The target is GD17469, from the melanogaster subgroup.

Target sequence: MDASNVKHEPSDASIITLESSDGVIFPAEFRVVKVSETVKTMLAASALENGGNAIVPLPNVDAFILNKILIWADHHKNDDAQATEAVEVIPGSPPVISPWDASFMDVDLPTLFEIVHAAKYLEIKDLVALCCKTLANMIRGKTPEQICSIFNITNDL

Starting binder sequence: NSIEERIKEVEEMAEVLFDLIKKLRKKAKKTKNKKKRKYLDLIIDFLIFVADEFFKELYELKKQ

Structure prediction before any mutation:
């Protein structure tokens, strides 16, 4: 029986302590962080090995990026209760991004790249999808030279 | 037919990303500045990730 969100999960109101790569401690409710399959896996492993109150270390996510991801996760903490079970991307349709998510993605490009990297590490599928939609919108109909200009990638050595 | 049009669009975007990734990898090999190299590597990782998502979409679309 390998359902990670079954008997070993904390209650939604339980406080989970995360540690960023640069050592900053983030207390967060489980309902906020349960979107991360990586965090859920680490909590299950911690319950078996450390007695259940361990800090969840996130060595690949610094405090600045972790804070941004927690803001996104807090905004979306109730999305899966009633809405979509995920699934229905209509083939052939352009990606659609909500106004809030568009505002969240309005960051400089180095920050965007770090959010993608962290979202993939944390296995937050909806945030990963948002990042992909954002890039697809940026590159749609553009040449490699135009994309380099958007990403501020120059030909200087 | 909209499925065929989406397949063509995704294939074109994937080709653009593949060409860009190749160019950036060559540039990263020549870059000696560690900060610039790290920035290029982050961009390359992001582009590879998006290209992989396009490939997954193509696989699903072509199964239909």

All structures and binding outcomes described here are computational predictions, and none has been measured.

Step 1 introduces R6L/L17P into the binder's first helix and is computed to be neutral. The parent, here the starting design, has no reliably predicted binding mode. In the variant, Leu6 makes no consistent contact and Pro17 only grazes target Ile139. The parent is retained.

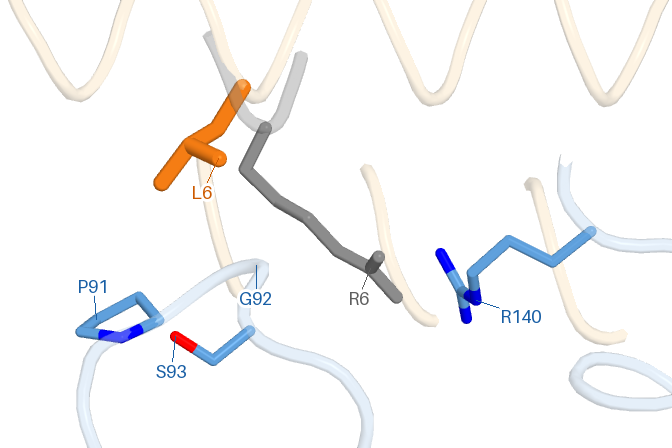
R6L near target Pro91, Gly92, Ser93 and Arg140, with the old side chain in gray, the new one in orange and target residues in blue. Throughout, dashed lines are the polar contacts of just the one model drawn; some don't hold up in repeat predictions, and the text doesn't count them.

In step 2, Y39L/V50Y in the second helix leaves predicted binding about the same. The pair removes an aromatic ring at one position and adds one at another, but neither design docks convincingly, so no contacts can be compared.

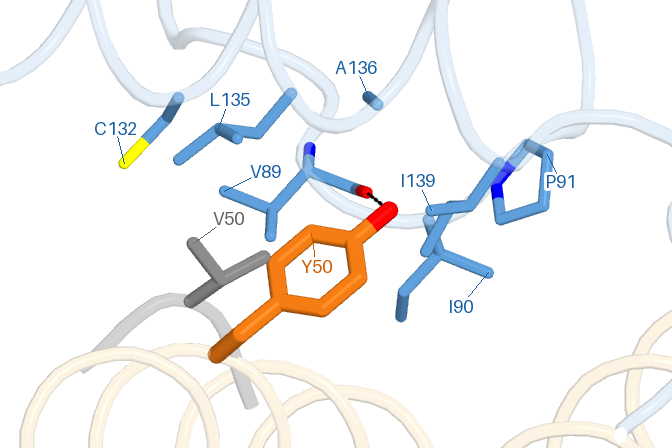
V50Y with target Pro91, Cys132, Leu135, Ala136 and Ile139.

Step 3, R6I/E9V, is computed to be unfavorable. Two charged residues of the first helix become β-branched and hydrophobic, which generally suits an exposed helical surface poorly. Placement on the target remains uncertain, however, and contacts do not explain the loss.

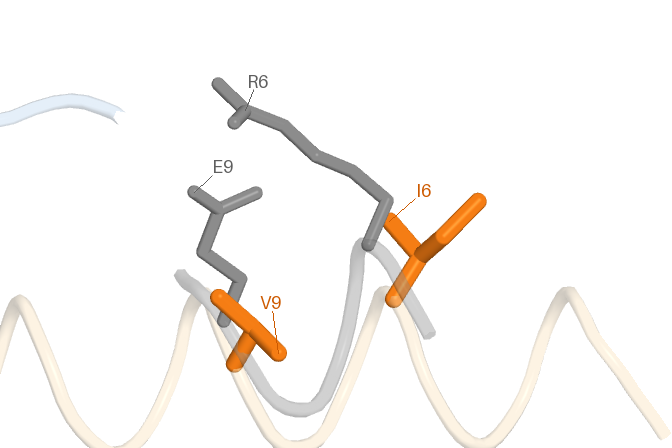
R6I/E9V, with the old binder laid onto the new pose and no target residue close enough to draw.

Step 4 tests E11R/K27R, with no appreciable computed effect. The mutations reverse one charge in the first helix and conserve another, and the binding mode stays unresolved.

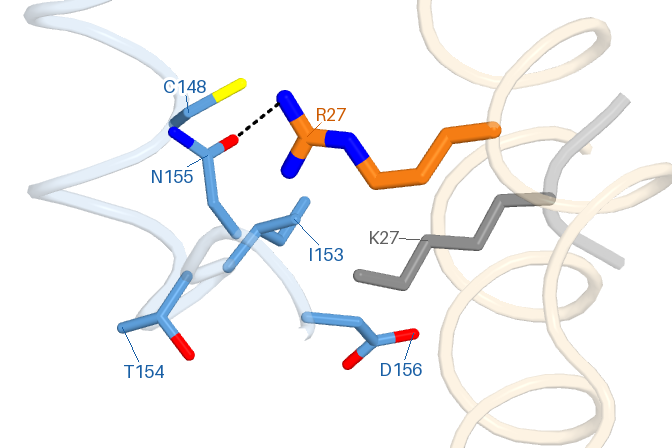
K27R with target Cys148, Ile153, Thr154, Asn155 and Asp156.

The computed outcome of step 5, R6Y/L20I, is also neutral. An aromatic ring at position 6 and altered branching at position 20 together fail to settle the binder on the target.

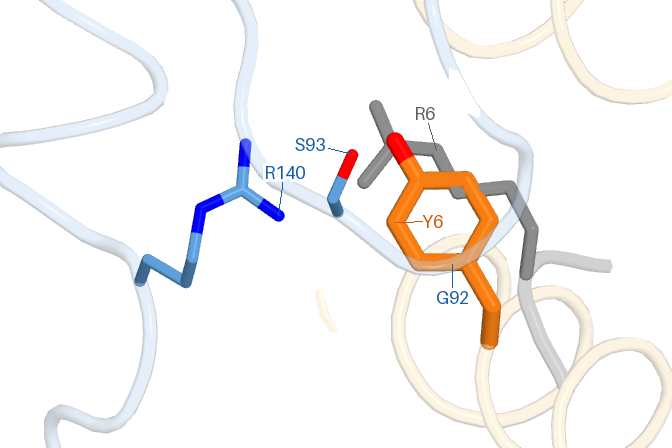
R6Y with target Gly92, Ser93 and Arg140.

S2T, in step 6, makes little difference to the prediction. It adds a methyl group near the binder's N-terminus, and no dependable interface emerges.

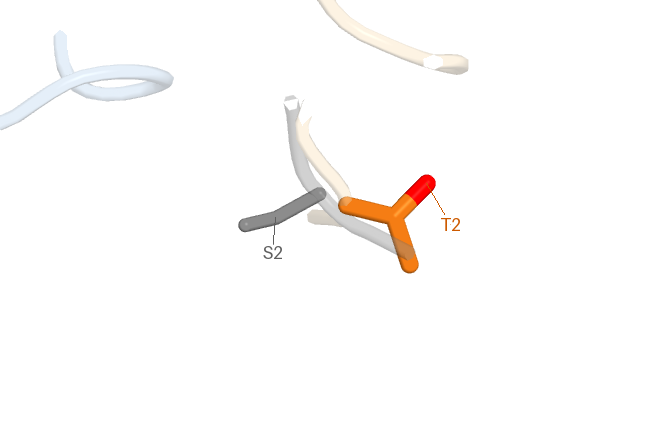
S2T, with the old binder laid onto the new pose and no target residue within drawing range.

Step 7 combines I43L/L61I and is computed to be neutral. Both second-helix mutations preserve side-chain size and hydrophobicity, and the docking remains ambiguous.

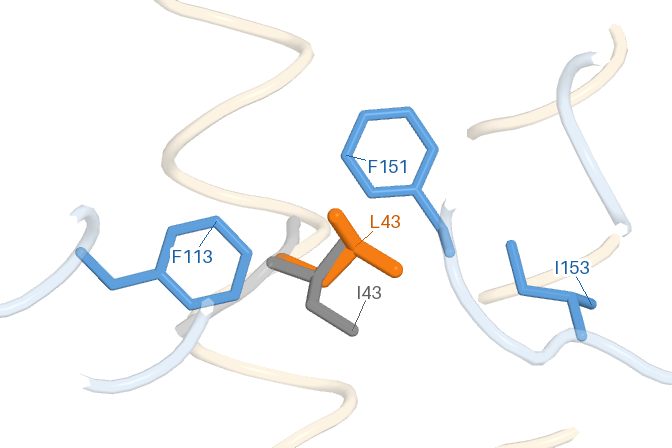
I43L with target Phe113, Phe151 and Ile153.

In step 8, Y39M again leaves the predicted outcome essentially unchanged. A flexible thioether replaces the phenolic ring in the second helix, but neither can be assigned a target partner.

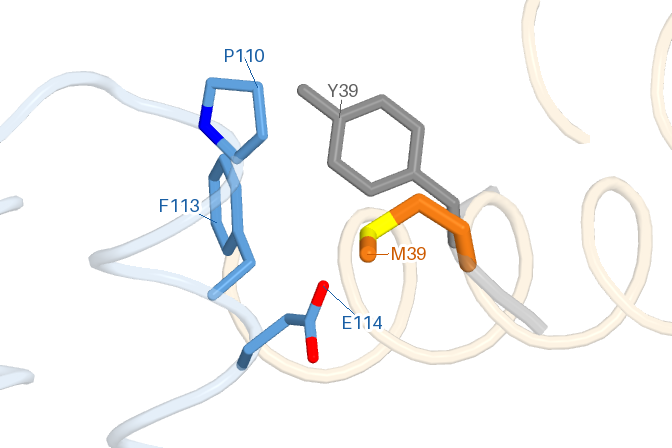
Y39M with target Pro110, Phe113 and Glu114, the old binder laid onto the new pose.

L47K is computed to be unfavorable in step 9. It puts a positive charge in a hydrophobic stretch of the second helix, where burial would be costly. This explanation is tentative because neither design has a trustworthy pose. The starting design remains the parent.

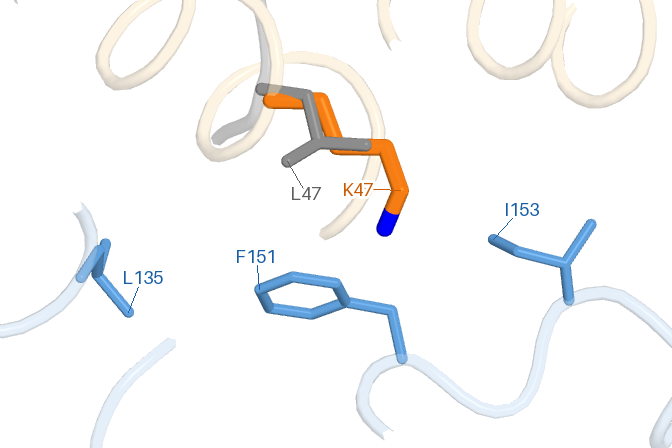
L47K with target Leu135, Phe151 and Ile153.

Step 10, K23S, is computed to be favorable and supplies a new parent. The binder now takes a defined position on the target, with Ser23 of the first helix lightly touching target Leu157. So marginal a contact hardly explains the gain. Removing a long, charged side chain may instead let this helix sit against the target's C-terminal segment.

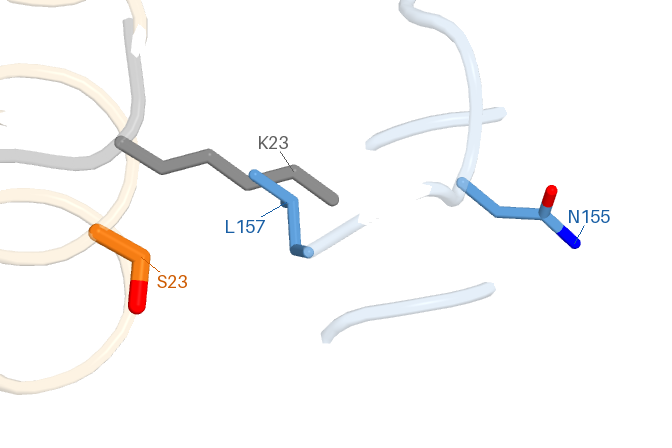
K23S with target Asn155 and Leu157.

In step 11, D19N is computed to be unfavorable and is discarded. Asp19 in the parent's first helix has no persistent target contact, yet replacing its carboxylate with an amide leaves the pose uncertain. Direct contacts do not account for this, although the charge could matter within the binder itself.

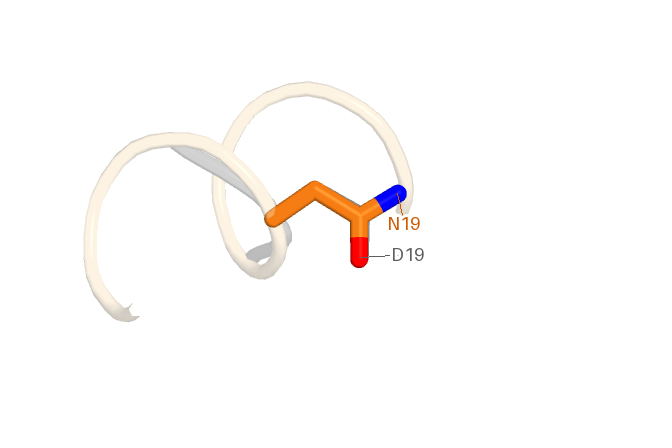
D19N, with the variant laid onto the earlier design's pose and no target residue near enough to draw.

Step 12 introduces F46M/F49L, which is computed to be strongly favorable. In the second helix, Met46 keeps the contacts that Phe46 made with target Phe113, Val116, His117 and Leu135. Phe49 lay against target Val116, Val128, Cys131, Cys132 and Leu135, whereas Leu49 meets only Cys132. The prediction therefore improves even as the contacts narrow, suggesting that smaller, more adaptable side chains fit this largely nonpolar helical surface better than two rigid rings. The contributions cannot be separated, and both mutations join K23S in the parent.

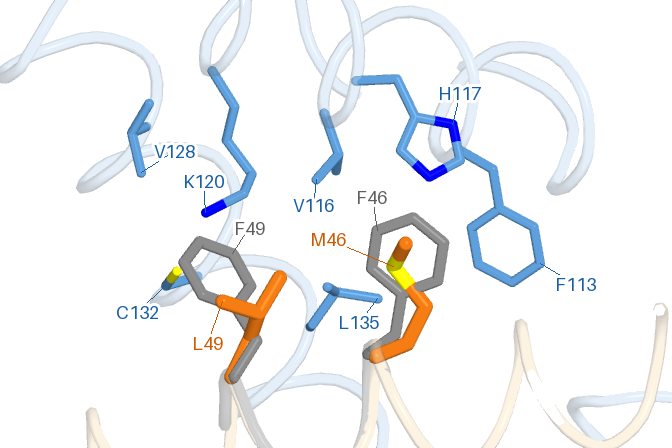
F46M/F49L with target Phe113, Val116, His117, Lys120, Val128, Cys132 and Leu135.

For L20F in step 13, the computed result is strongly unfavorable. Leu20 of the first helix rests on target Ile147, and the larger Phe20 also reaches Pro144 and Cys148. Elsewhere, binder Val16 loses target Pro144, binder Leu49 shifts from target Cys132 to Lys120, and binder Leu40 gains target Ile153. These changes suggest that the ring wedges the binder out of its previous alignment despite touching more of the target. Leu20 is kept.

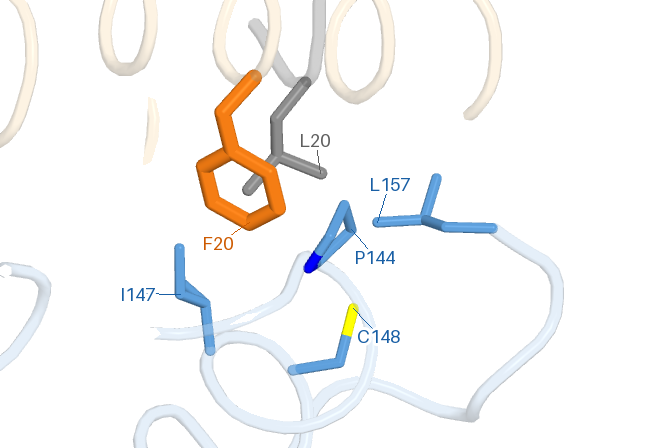
L20F with target Pro144, Ile147, Cys148 and Leu157.

Step 14, E53I, is computed to be unfavorable and is not adopted. Either side chain at this second-helix position packs against target Cys132, so the added hydrophobicity brings no new partner there. Binder Leu61 gains target Gly92, while binder Met46 loses target His117. The branched side chain may tilt the helix, but the contacts give no clear cause.

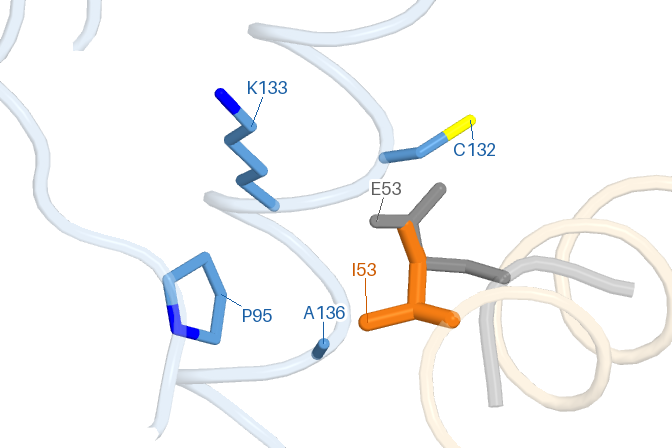
E53I with target Pro95, Cys132, Lys133 and Ala136.

K27Y/M46E, tested in step 15, is computed to be strongly unfavorable, and the variant no longer docks reliably. In the parent, Lys27 of the first helix hydrogen-bonds to the backbone of target Thr154 and forms a salt bridge with target Asp156, which tyrosine cannot do. Glu46 would bring a carboxylate into the mostly hydrophobic patch of target Phe113, Val116, His117 and Leu135 that Met46 covers. Either mutation could be responsible, and neither is kept.

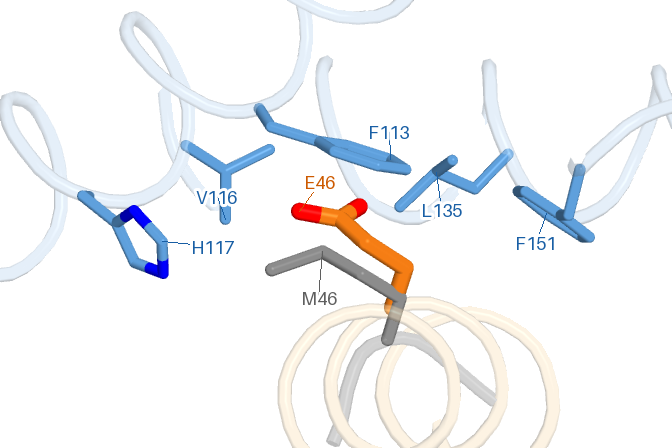
M46E with target Phe113, Val116, His117, Leu135 and Phe151, the variant laid onto the earlier design's pose.

Step 16 pairs R6L/E57L and is likewise computed to be strongly unfavorable, with loss of a defined pose. In the parent, Arg6 hydrogen-bonds to the backbone of target Gly92 and Ser93, although it lies near the like-charged target Arg140. Glu57, in the second helix, packs on target Pro95 and forms a salt bridge with Arg140. Leucine side chains can supply neither polar interaction, which probably outweighs any relief of repulsion. R6L was part of a neutral pair in step 1, but that parent had no established interface to lose, so the comparison does not single out E57L. The parent stands.

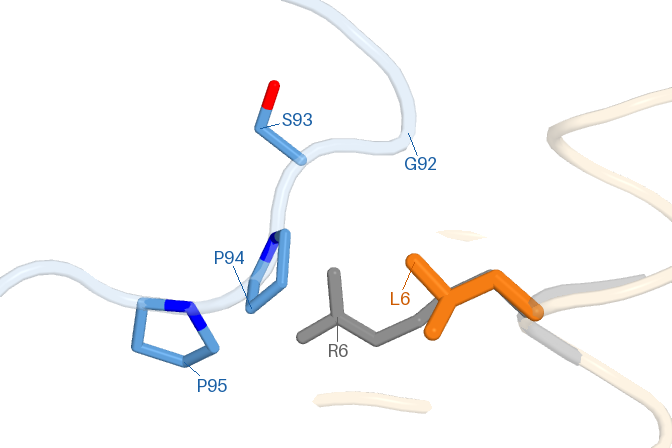
R6L with target Gly92, Ser93, Pro94 and Pro95, the variant laid onto the earlier design's pose.

In step 17, M13D/L24I in the first helix is computed to be favorable and is carried forward. Met13 packed against target Ile139, Arg140 and Gly141. The shorter Asp13 retains Arg140 and hydrogen-bonds to the backbone of Gly141, while binder Phe54 now reaches target Ile139. Ile24 meets target Ile153, as Leu24 did. A polar residue plausibly suits this loop and leaves Ile139 free for the second helix, but the gain belongs to the pair.

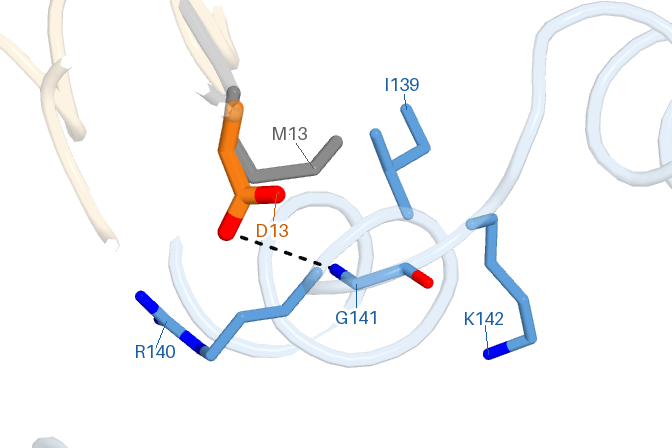
M13D with target Ile139, Arg140, Gly141 and Lys142.

The best design carries M13D/K23S/L24I/F46M/F49L. Its interface is confidently modelled, and its predicted binding is far more favorable than that of the starting design.

Final binder sequence: NSIEERIKEVEEDAEVLFDLIKSIRKKAKKTKNKKKRKYLDLIIDMLILVADEFFKELYELKKQ

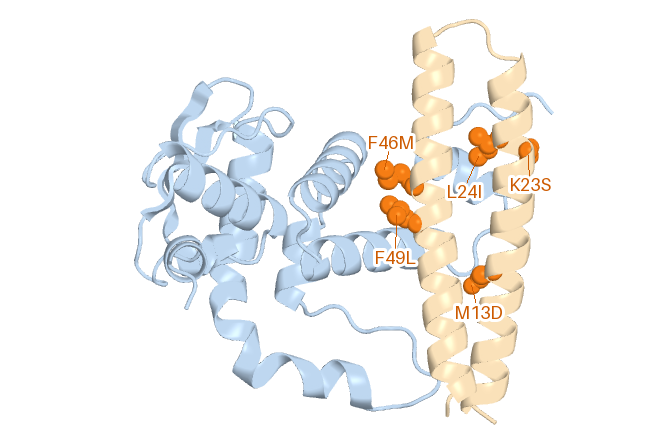
The final complex, with the target in pale blue, the binder in pale orange and side chains that differ from the start as orange spheres.

Against this target, the predictions favor a hydrophobic center built mainly from medium-sized side chains. On the binder's second helix, Leu42, Ile43 and Met46 cover target Phe113, with Met46 extending to Val116 and Leu135. Binder Leu49 and Glu53 meet target Cys132, while binder Val50 and Phe54 cover target Ala136 and Ile139. Binder Ile24, Leu40, Ile43 and Leu47 gather around target Phe151 and Ile153, and binder Val16 and Leu20 rest on target Pro144 and Ile147, respectively. Several of these roles rest on the modelled structure alone.

At the edges, the predictions favor polar partners: Lys27 for target Asp156 and the Thr154 backbone, Glu57 for target Arg140, Asp13 for the target Gly141 backbone, and Tyr39 for the target Phe151 backbone. They also support a small residue at binder position 23 and retention of Asp19 and Glu53. They argue against aromatic bulk at position 20, phenylalanines at both 46 and 49, and lysine at 47. On the evidence of paired mutations, they also disfavor placing charge in the hydrophobic center and exchanging charged edge residues for hydrophobic ones.